Engineer: The target is a bacterial LUD domain-containing protein: MKPSEMFDPKWVDRFVKAAEAAAATVERIGRSPEALKSALVQAAGETEPVLLAEPDFLPPELFAPFRELSNVITHPDDKQLASVRIGVTDAFAGIARTGSVCVSISKNLGGSVSLFAREHIAVLDARSIVPRPRDLFSNHYFQRERLPENFVLITGPSATADMGELVRGVHGPGRVHILLII

The starting nanobody, numbered sequentially along the chain, is: QVQLVESGGGLVQAGGSLRLSCAASGNIRNVLVMGWYRQTPGSQRELVATIYVESGNFAGNTNYVDSVKGRFTISGDNAKNTVYLQMSSLKPEDTAVYYCNLAKSSDDGTTIRRYWGQGTQVTVSS

Structure prediction before any mutation:
Amino acid sequence: MKPSEMFDPKWVDRFVKAAEAAAATVERIGRSPEALKSALVQAAGETEPVLLAEPDFLPPELFAPFRELSNVITHPDDKQLASVRIGVTDAFAGIARTGSVCVSISKNLGGSVSLFAREHIAVLDARSIVPRPRDLFSNHYFQRERLPENFVLITGPSATADMGELVRGVHGPGRVHILLII
Amino acid sequence: QVQLVESGGGLVQAGGSLRLSCAASGNIRNVLVMGWYRQTPGSQRELVATIYVESGNFAGNTNYVDSVKGRFTISGDNAKNTVYLQMSSLKPEDTAVYYCNLAKSSDDGTTIRRYWGQGTQVTVSS
């Protein structure tokens, strides 16, 4: 179905304000693989290793130019998982009231690892912003097939306390950077 | 950790009525929403109706897919941890397996998990 038919630009502004109040940073970007690559490189650099979780909800081709960079890891071994500080995921939704990004943890090991990284860069389509958490469960905003069976709501760095086993996300200051596709 | 038991399905003539029930048990703290979905063979499950929990009660807002508005009513009974789907003016296209769904948060509110019942068949003959 079409979340964009329920899209209201005021939810974007409210989301950004709430996310920043929760100490996340937000950057608006255009919908192109090149814009996404540029923004990700600016946020994560081209030299420090970056874990890229396979996108669950955004088109994989959107990430293709970034995935080709030599510092980007998509299939980490155990050593890489233990040492990588920066993780990139997509998000299937954003919550305007709280500034939270919603990230699936149901099935993808890479997605779970990105939630444990000390810096989390979340890529969110602005058309997936809903007003309140309850709106995730309404066909008015979402089709059922898009809602993961297990997911986390990340509300700024402090929201990483429930990052599964709490292996890394709570040891020091977490950083949350949101790339918001307009 | 959460069990959902549906009941009330069956065979009914077009224009008839059925009432589905879904009893929840187990670890049912922090429930956010319960609802009904339906599925026909070869299709994905479709949302039918949801009822939100507010202040621990099934007295919250409800939501319906357009095709059932005015014909179906979702309600809840807090004492029994049970939600109901009252189906009226049934049509052959309402024929499906109906599934109960429950979404709850973790105790710290940061993780949401969804649970499904086994489903109950509703068949509407023309």

Analyst: All structures and binding changes here are predictions, not measurements.

Engineer: The first round is T111V, in the binder's CDR3. The threonine only grazes target I105, F151 and V152. What happens?

Analyst: It is predicted to be advantageous and becomes the incumbent. Valine grazes the same residues, but a methyl in place of a hydroxyl probably suits their nonpolar surface.

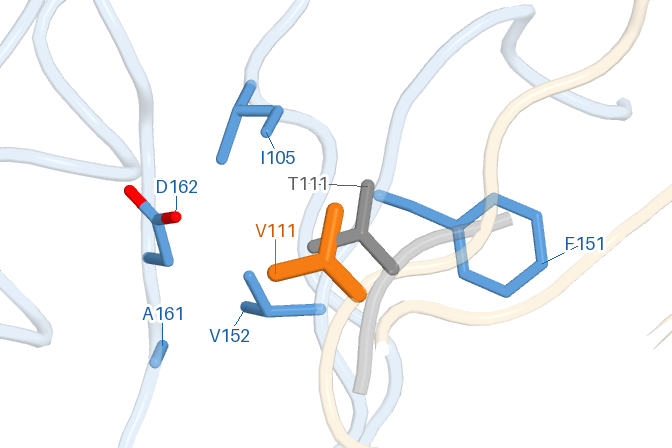
T111V near target I105, F151 and V152, with the old side chain gray, the new orange and target residues blue. The close-ups each come from a single predicted structure, whose polar contacts are dashed; some don't hold up in repeat predictions, and the text doesn't count them.

Engineer: Next is Y52V/A103I/T110R/R114W. Y52 contacts target R134, A103 rests on target F137, T110 pairs backbones with target L153, and R114 salt-bridges target E149.

Analyst: The calculation strongly disfavors it. No reliable binding arrangement emerges, and no single replacement can be blamed.

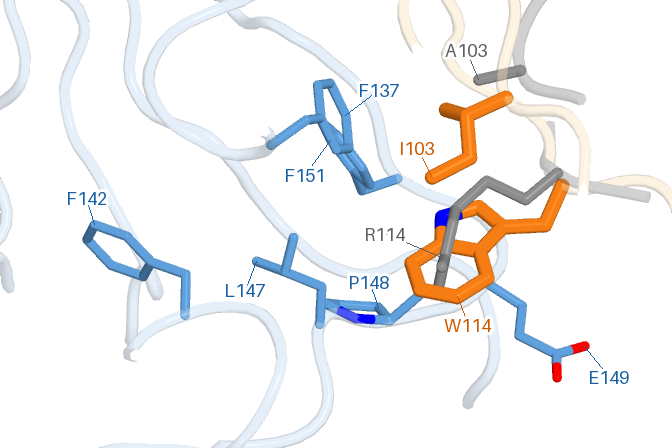
R114W and A103I near target F137, L147 and E149.

Engineer: And L32I/V33P/Y52F/S106N? In CDR1, V33 rests on target F137; in CDR2, Y52 packs against target R134 and hydrogen-bonds to its backbone. L32 and S106 make no lasting contact.

Analyst: This is more likely to bind, by the model, so all four carry forward. I32, P33 and F52 gather around target F137, perhaps burying its ring better, though none can be credited alone. F52 also meets target R134 and S138, without the hydrogen bond. N106 remains unengaged, and binder L47 leaves target N139.

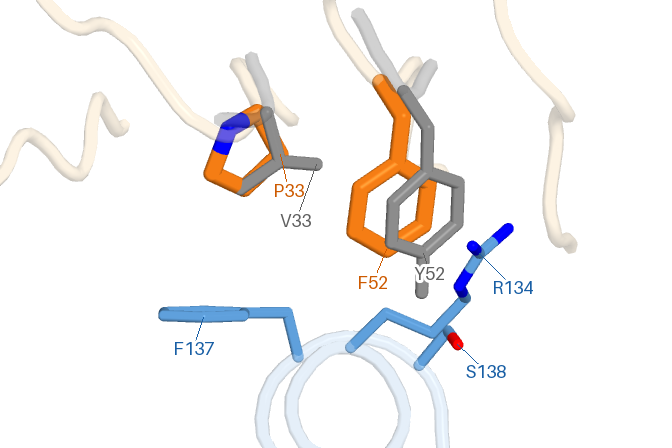
Y52F and V33P beside target R134, F137 and S138.

Engineer: What about T110S, where threonine shares a backbone hydrogen bond with target L153?

Analyst: It is predicted to be tolerated, without gain, so threonine stays. Serine keeps the bond, which needs no side-chain atoms.

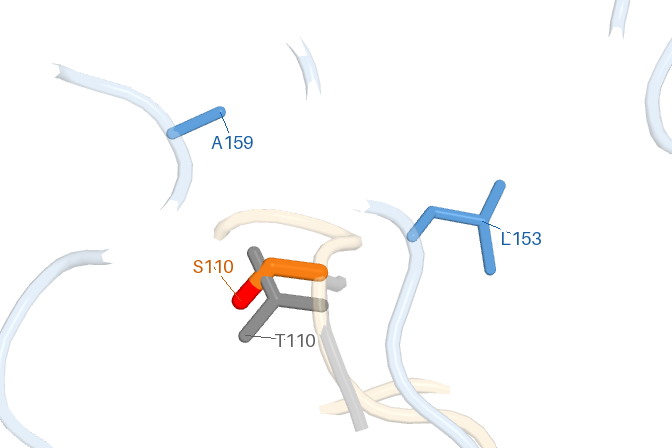
T110S beside target L153 and A159.

Engineer: D108G replaces a CDR3 aspartate with no persistent target contact. Does that matter?

Analyst: It is predicted to stabilize the complex, and joins the incumbent. Glycine just brushes target D162. Removing a negative charge near that acid may ease repulsion, or glycine may let the loop turn more comfortably.

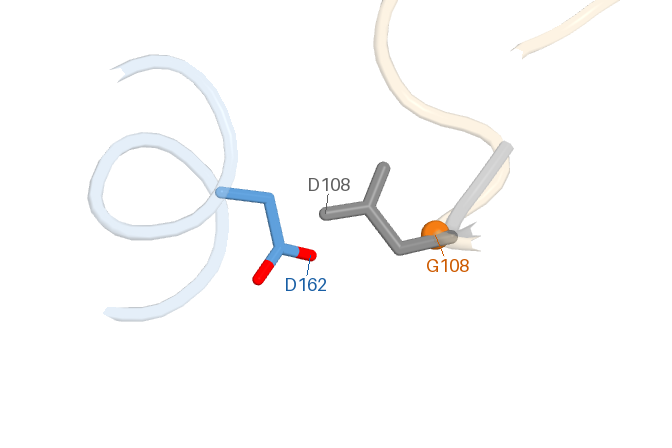
D108G near target D162.

Engineer: How does T50M fare? This CDR2 threonine lies at the fringe of target F137.

Analyst: The calculation is indifferent, and T50 remains. Methionine packs against the ring, and binder F52 picks up contact with target S138, but added contact need not improve predicted binding.

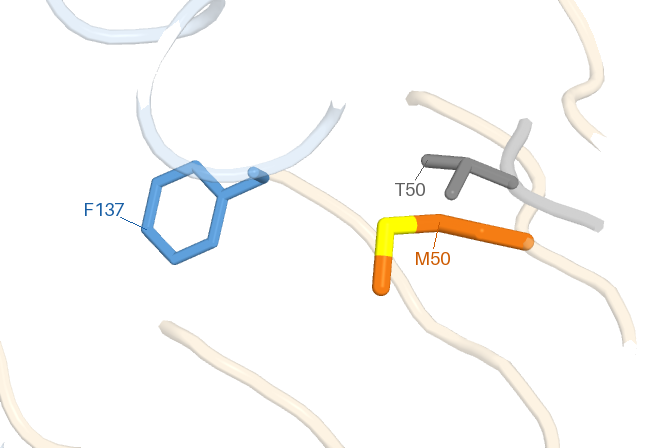
T50M beside target F137.

Engineer: Then T110E. Besides its backbone bond to target L153, threonine now leans on target D162.

Analyst: It is predicted to be neutral and is not kept. Glutamate preserves the bond and lies against target V152 instead, while binder T50 gains a hydrogen bond to the backbone of target F137. Again, the main chain seems to matter most at 110.

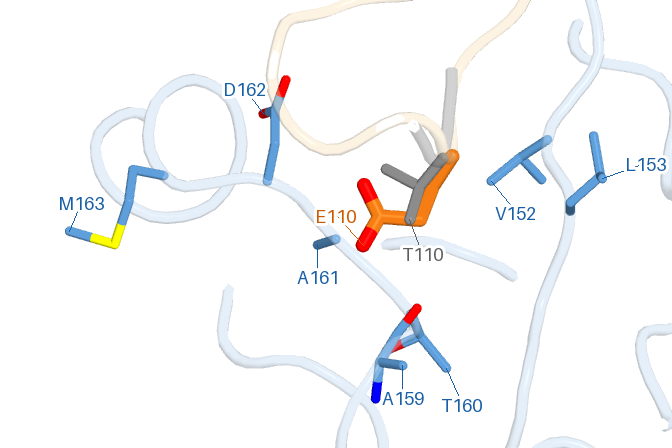
T110E among target V152, L153 and D162.

Engineer: What does R113L do? This CDR3 arginine packs against target N150 and hydrogen-bonds to it.

Analyst: It is predicted to be severely damaging, so arginine stays. Leucine keeps the packing but cannot supply the hydrogen bond, suggesting that the polar tip matters.

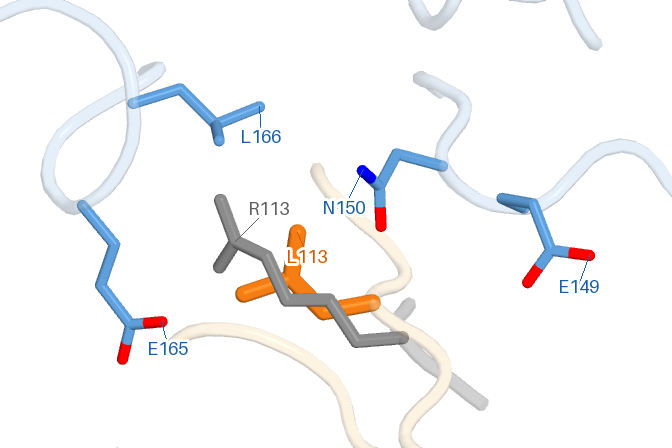
R113L near target E149, N150 and E165.

Engineer: And I112D? Isoleucine pairs backbones with target F151 and nestles against both F151 and L153.

Analyst: It is far less likely to bind, by the model, and is dropped. The binder shifts, leaving aspartate skimming target E149 and N150. Binder T110 and R114 lose their hold on target L153 and L147, respectively, while the framework gains contacts with target S138 and N139. Burying a charge against this hydrophobic strand is probably too costly.

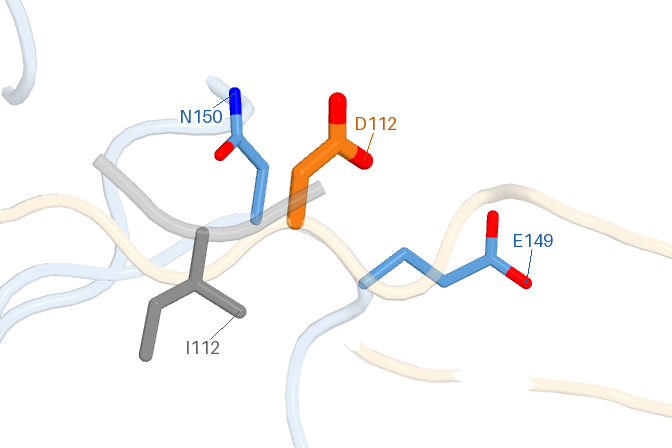
I112D near target E149 and N150, with the old binder overlaid on the new pose.

Engineer: P33V restores the starting residue where proline rests on target F137. What follows?

Analyst: The calculation disfavors it, so proline stays. Valine also packs on F137, and binder L47 regains target N139, so contacts don't explain the loss. Proline may help by stiffening CDR1.

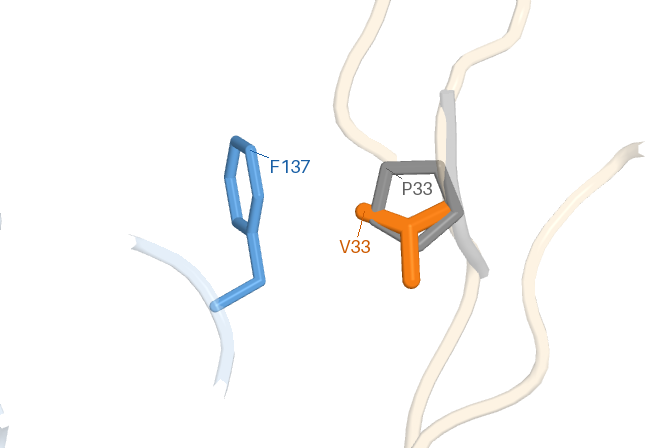
P33V beside target F137.

Engineer: Consider R114I. Arginine packs against target L147 and E149, hydrogen-bonds to both backbones and salt-bridges E149.

Analyst: It is predicted to destabilize the complex sharply and is discarded. Isoleucine retains the L147 packing and backbone pairing with E149. The lost salt bridge and hydrogen bond to L147 are the likely cost.

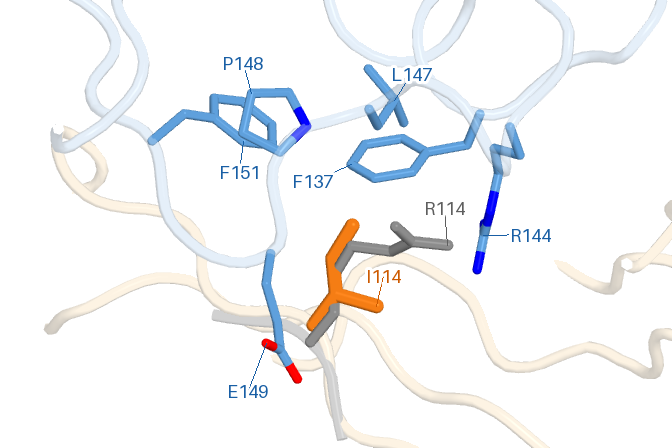
R114I near target L147, P148 and E149.

Engineer: What of I32T/T110K/I112L/R113K? In that order, the old residues touch target F137, L153 and D162, F151 and L153, and N150.

Analyst: The set is heavily disfavored by the calculation and left behind. Although I112L and R113K look conservative, no dependable pose is found, and the individual effects cannot be separated.

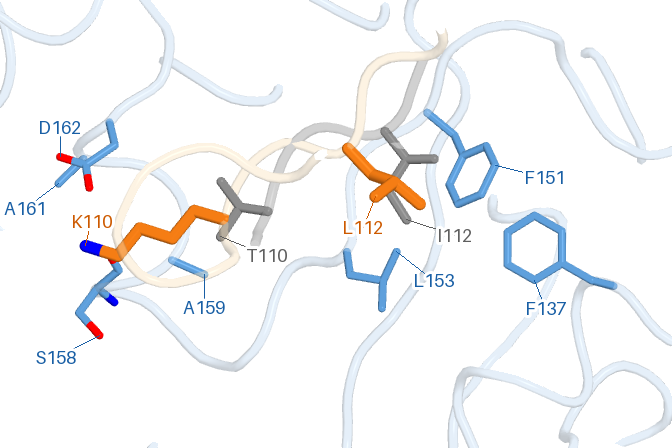
T110K and I112L near target F151, L153 and D162.

Engineer: How about T110V, replacing the threonine that contacts target L153 and D162?

Analyst: It is predicted to be tolerated but no better, leaving the incumbent unchanged. Valine keeps both contacts and adds target M163. Like serine and glutamate, it preserves the backbone bond, which probably explains the tolerance.

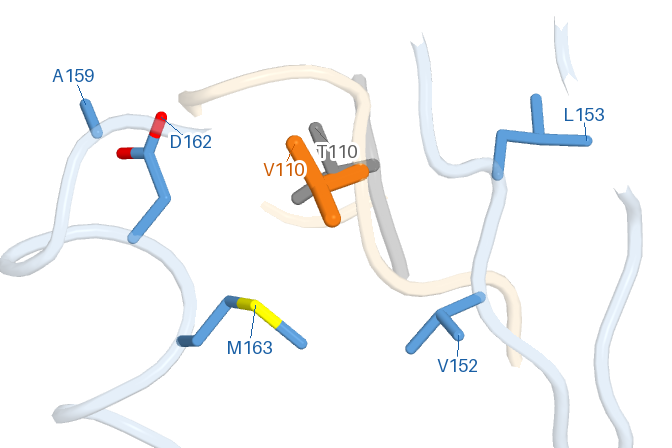
T110V near target L153, D162 and M163.

Engineer: And P33N/F52Y/G108D/V111T? P33 and F52 lie against target F137, F52 also meets target R134, G108 brushes target D162, and V111 now rests on target L166.

Analyst: It is much less likely to bind, by the model, and is set aside. No trustworthy pose appears. The set undoes the favored replacements at 108 and 111 and removes the helpful proline, so several losses may add up.

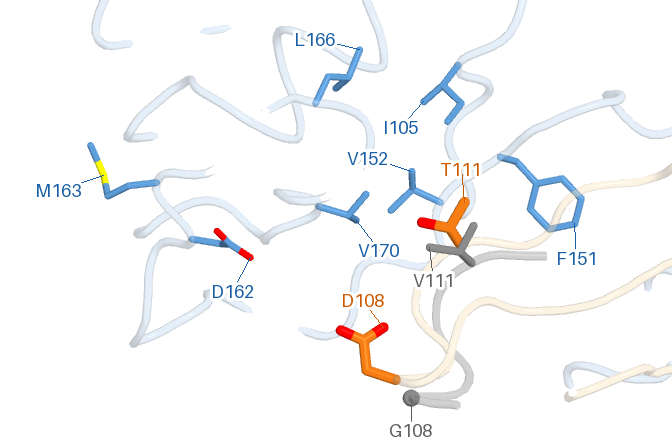
V111T and G108D near target F151, D162 and L166.

Engineer: What does R113Y do to the arginine's packing and hydrogen bond with target N150?

Analyst: It is predicted to be very damaging, and arginine is retained. Tyrosine leaves N150 for target L166, and binder R114 loses its salt bridge to target E149. As with leucine, losing the N150 hydrogen bond is a plausible cause.

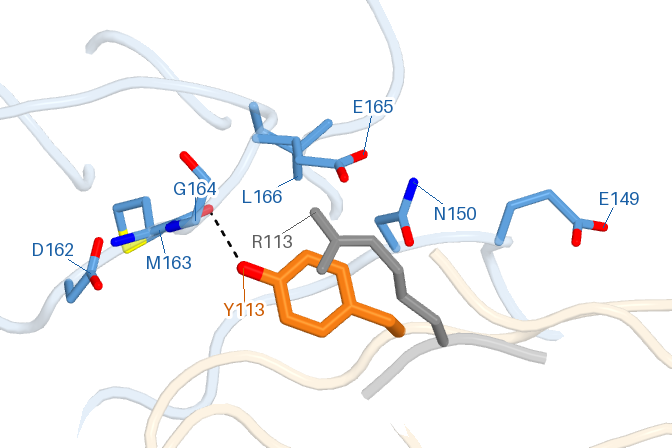
R113Y near target E149, N150 and L166.

Engineer: Which design is best overall?

Analyst: The incumbent, carrying L32I/V33P/Y52F/S106N/D108G/T111V. It has a confidently modelled interface and is far more likely to bind than the start, by the model: QVQLVESGGGLVQAGGSLRLSCAASGNIRNVIPMGWYRQTPGSQRELVATIFVESGNFAGNTNYVDSVKGRFTISGDNAKNTVYLQMSSLKPEDTAVYYCNLAKSNDGGTVIRRYWGQGTQVTVSS

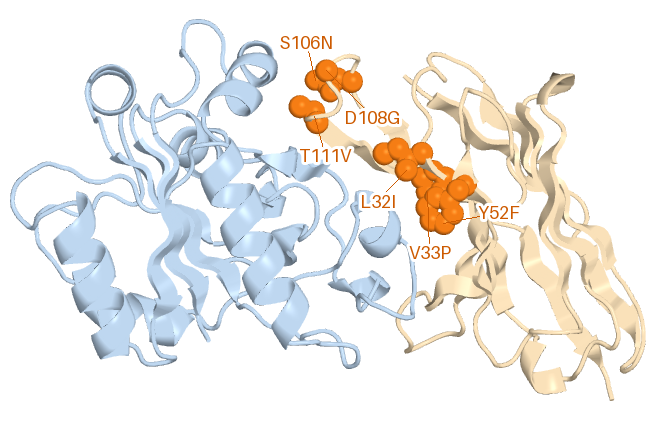
The final complex, with the target pale blue, the binder pale orange and changed side chains as orange spheres.

Engineer: What does this target want from a binder?

Analyst: The predictions favor a CDR3 running alongside the target's strand, with binder 110, 112 and 114 pairing backbones with target L153, F151 and E149. They favor hydrophobic isoleucine at 112, arginine at 113 to hydrogen-bond target N150, and arginine at 114 for target E149 and L147. Valine is preferred over threonine at 111, and glycine over aspartate at 108, while 110 accepts several side chains.

Around target F137, the favored design places nonpolar I32, P33, F52 and A103, with proline preferred over valine at 33. Binder E54 salt-bridges target R134, though it is never varied.

The predictions argue against aspartate at 112, trading either arginine for a hydrophobic residue, and assuming that extra packing alone will help.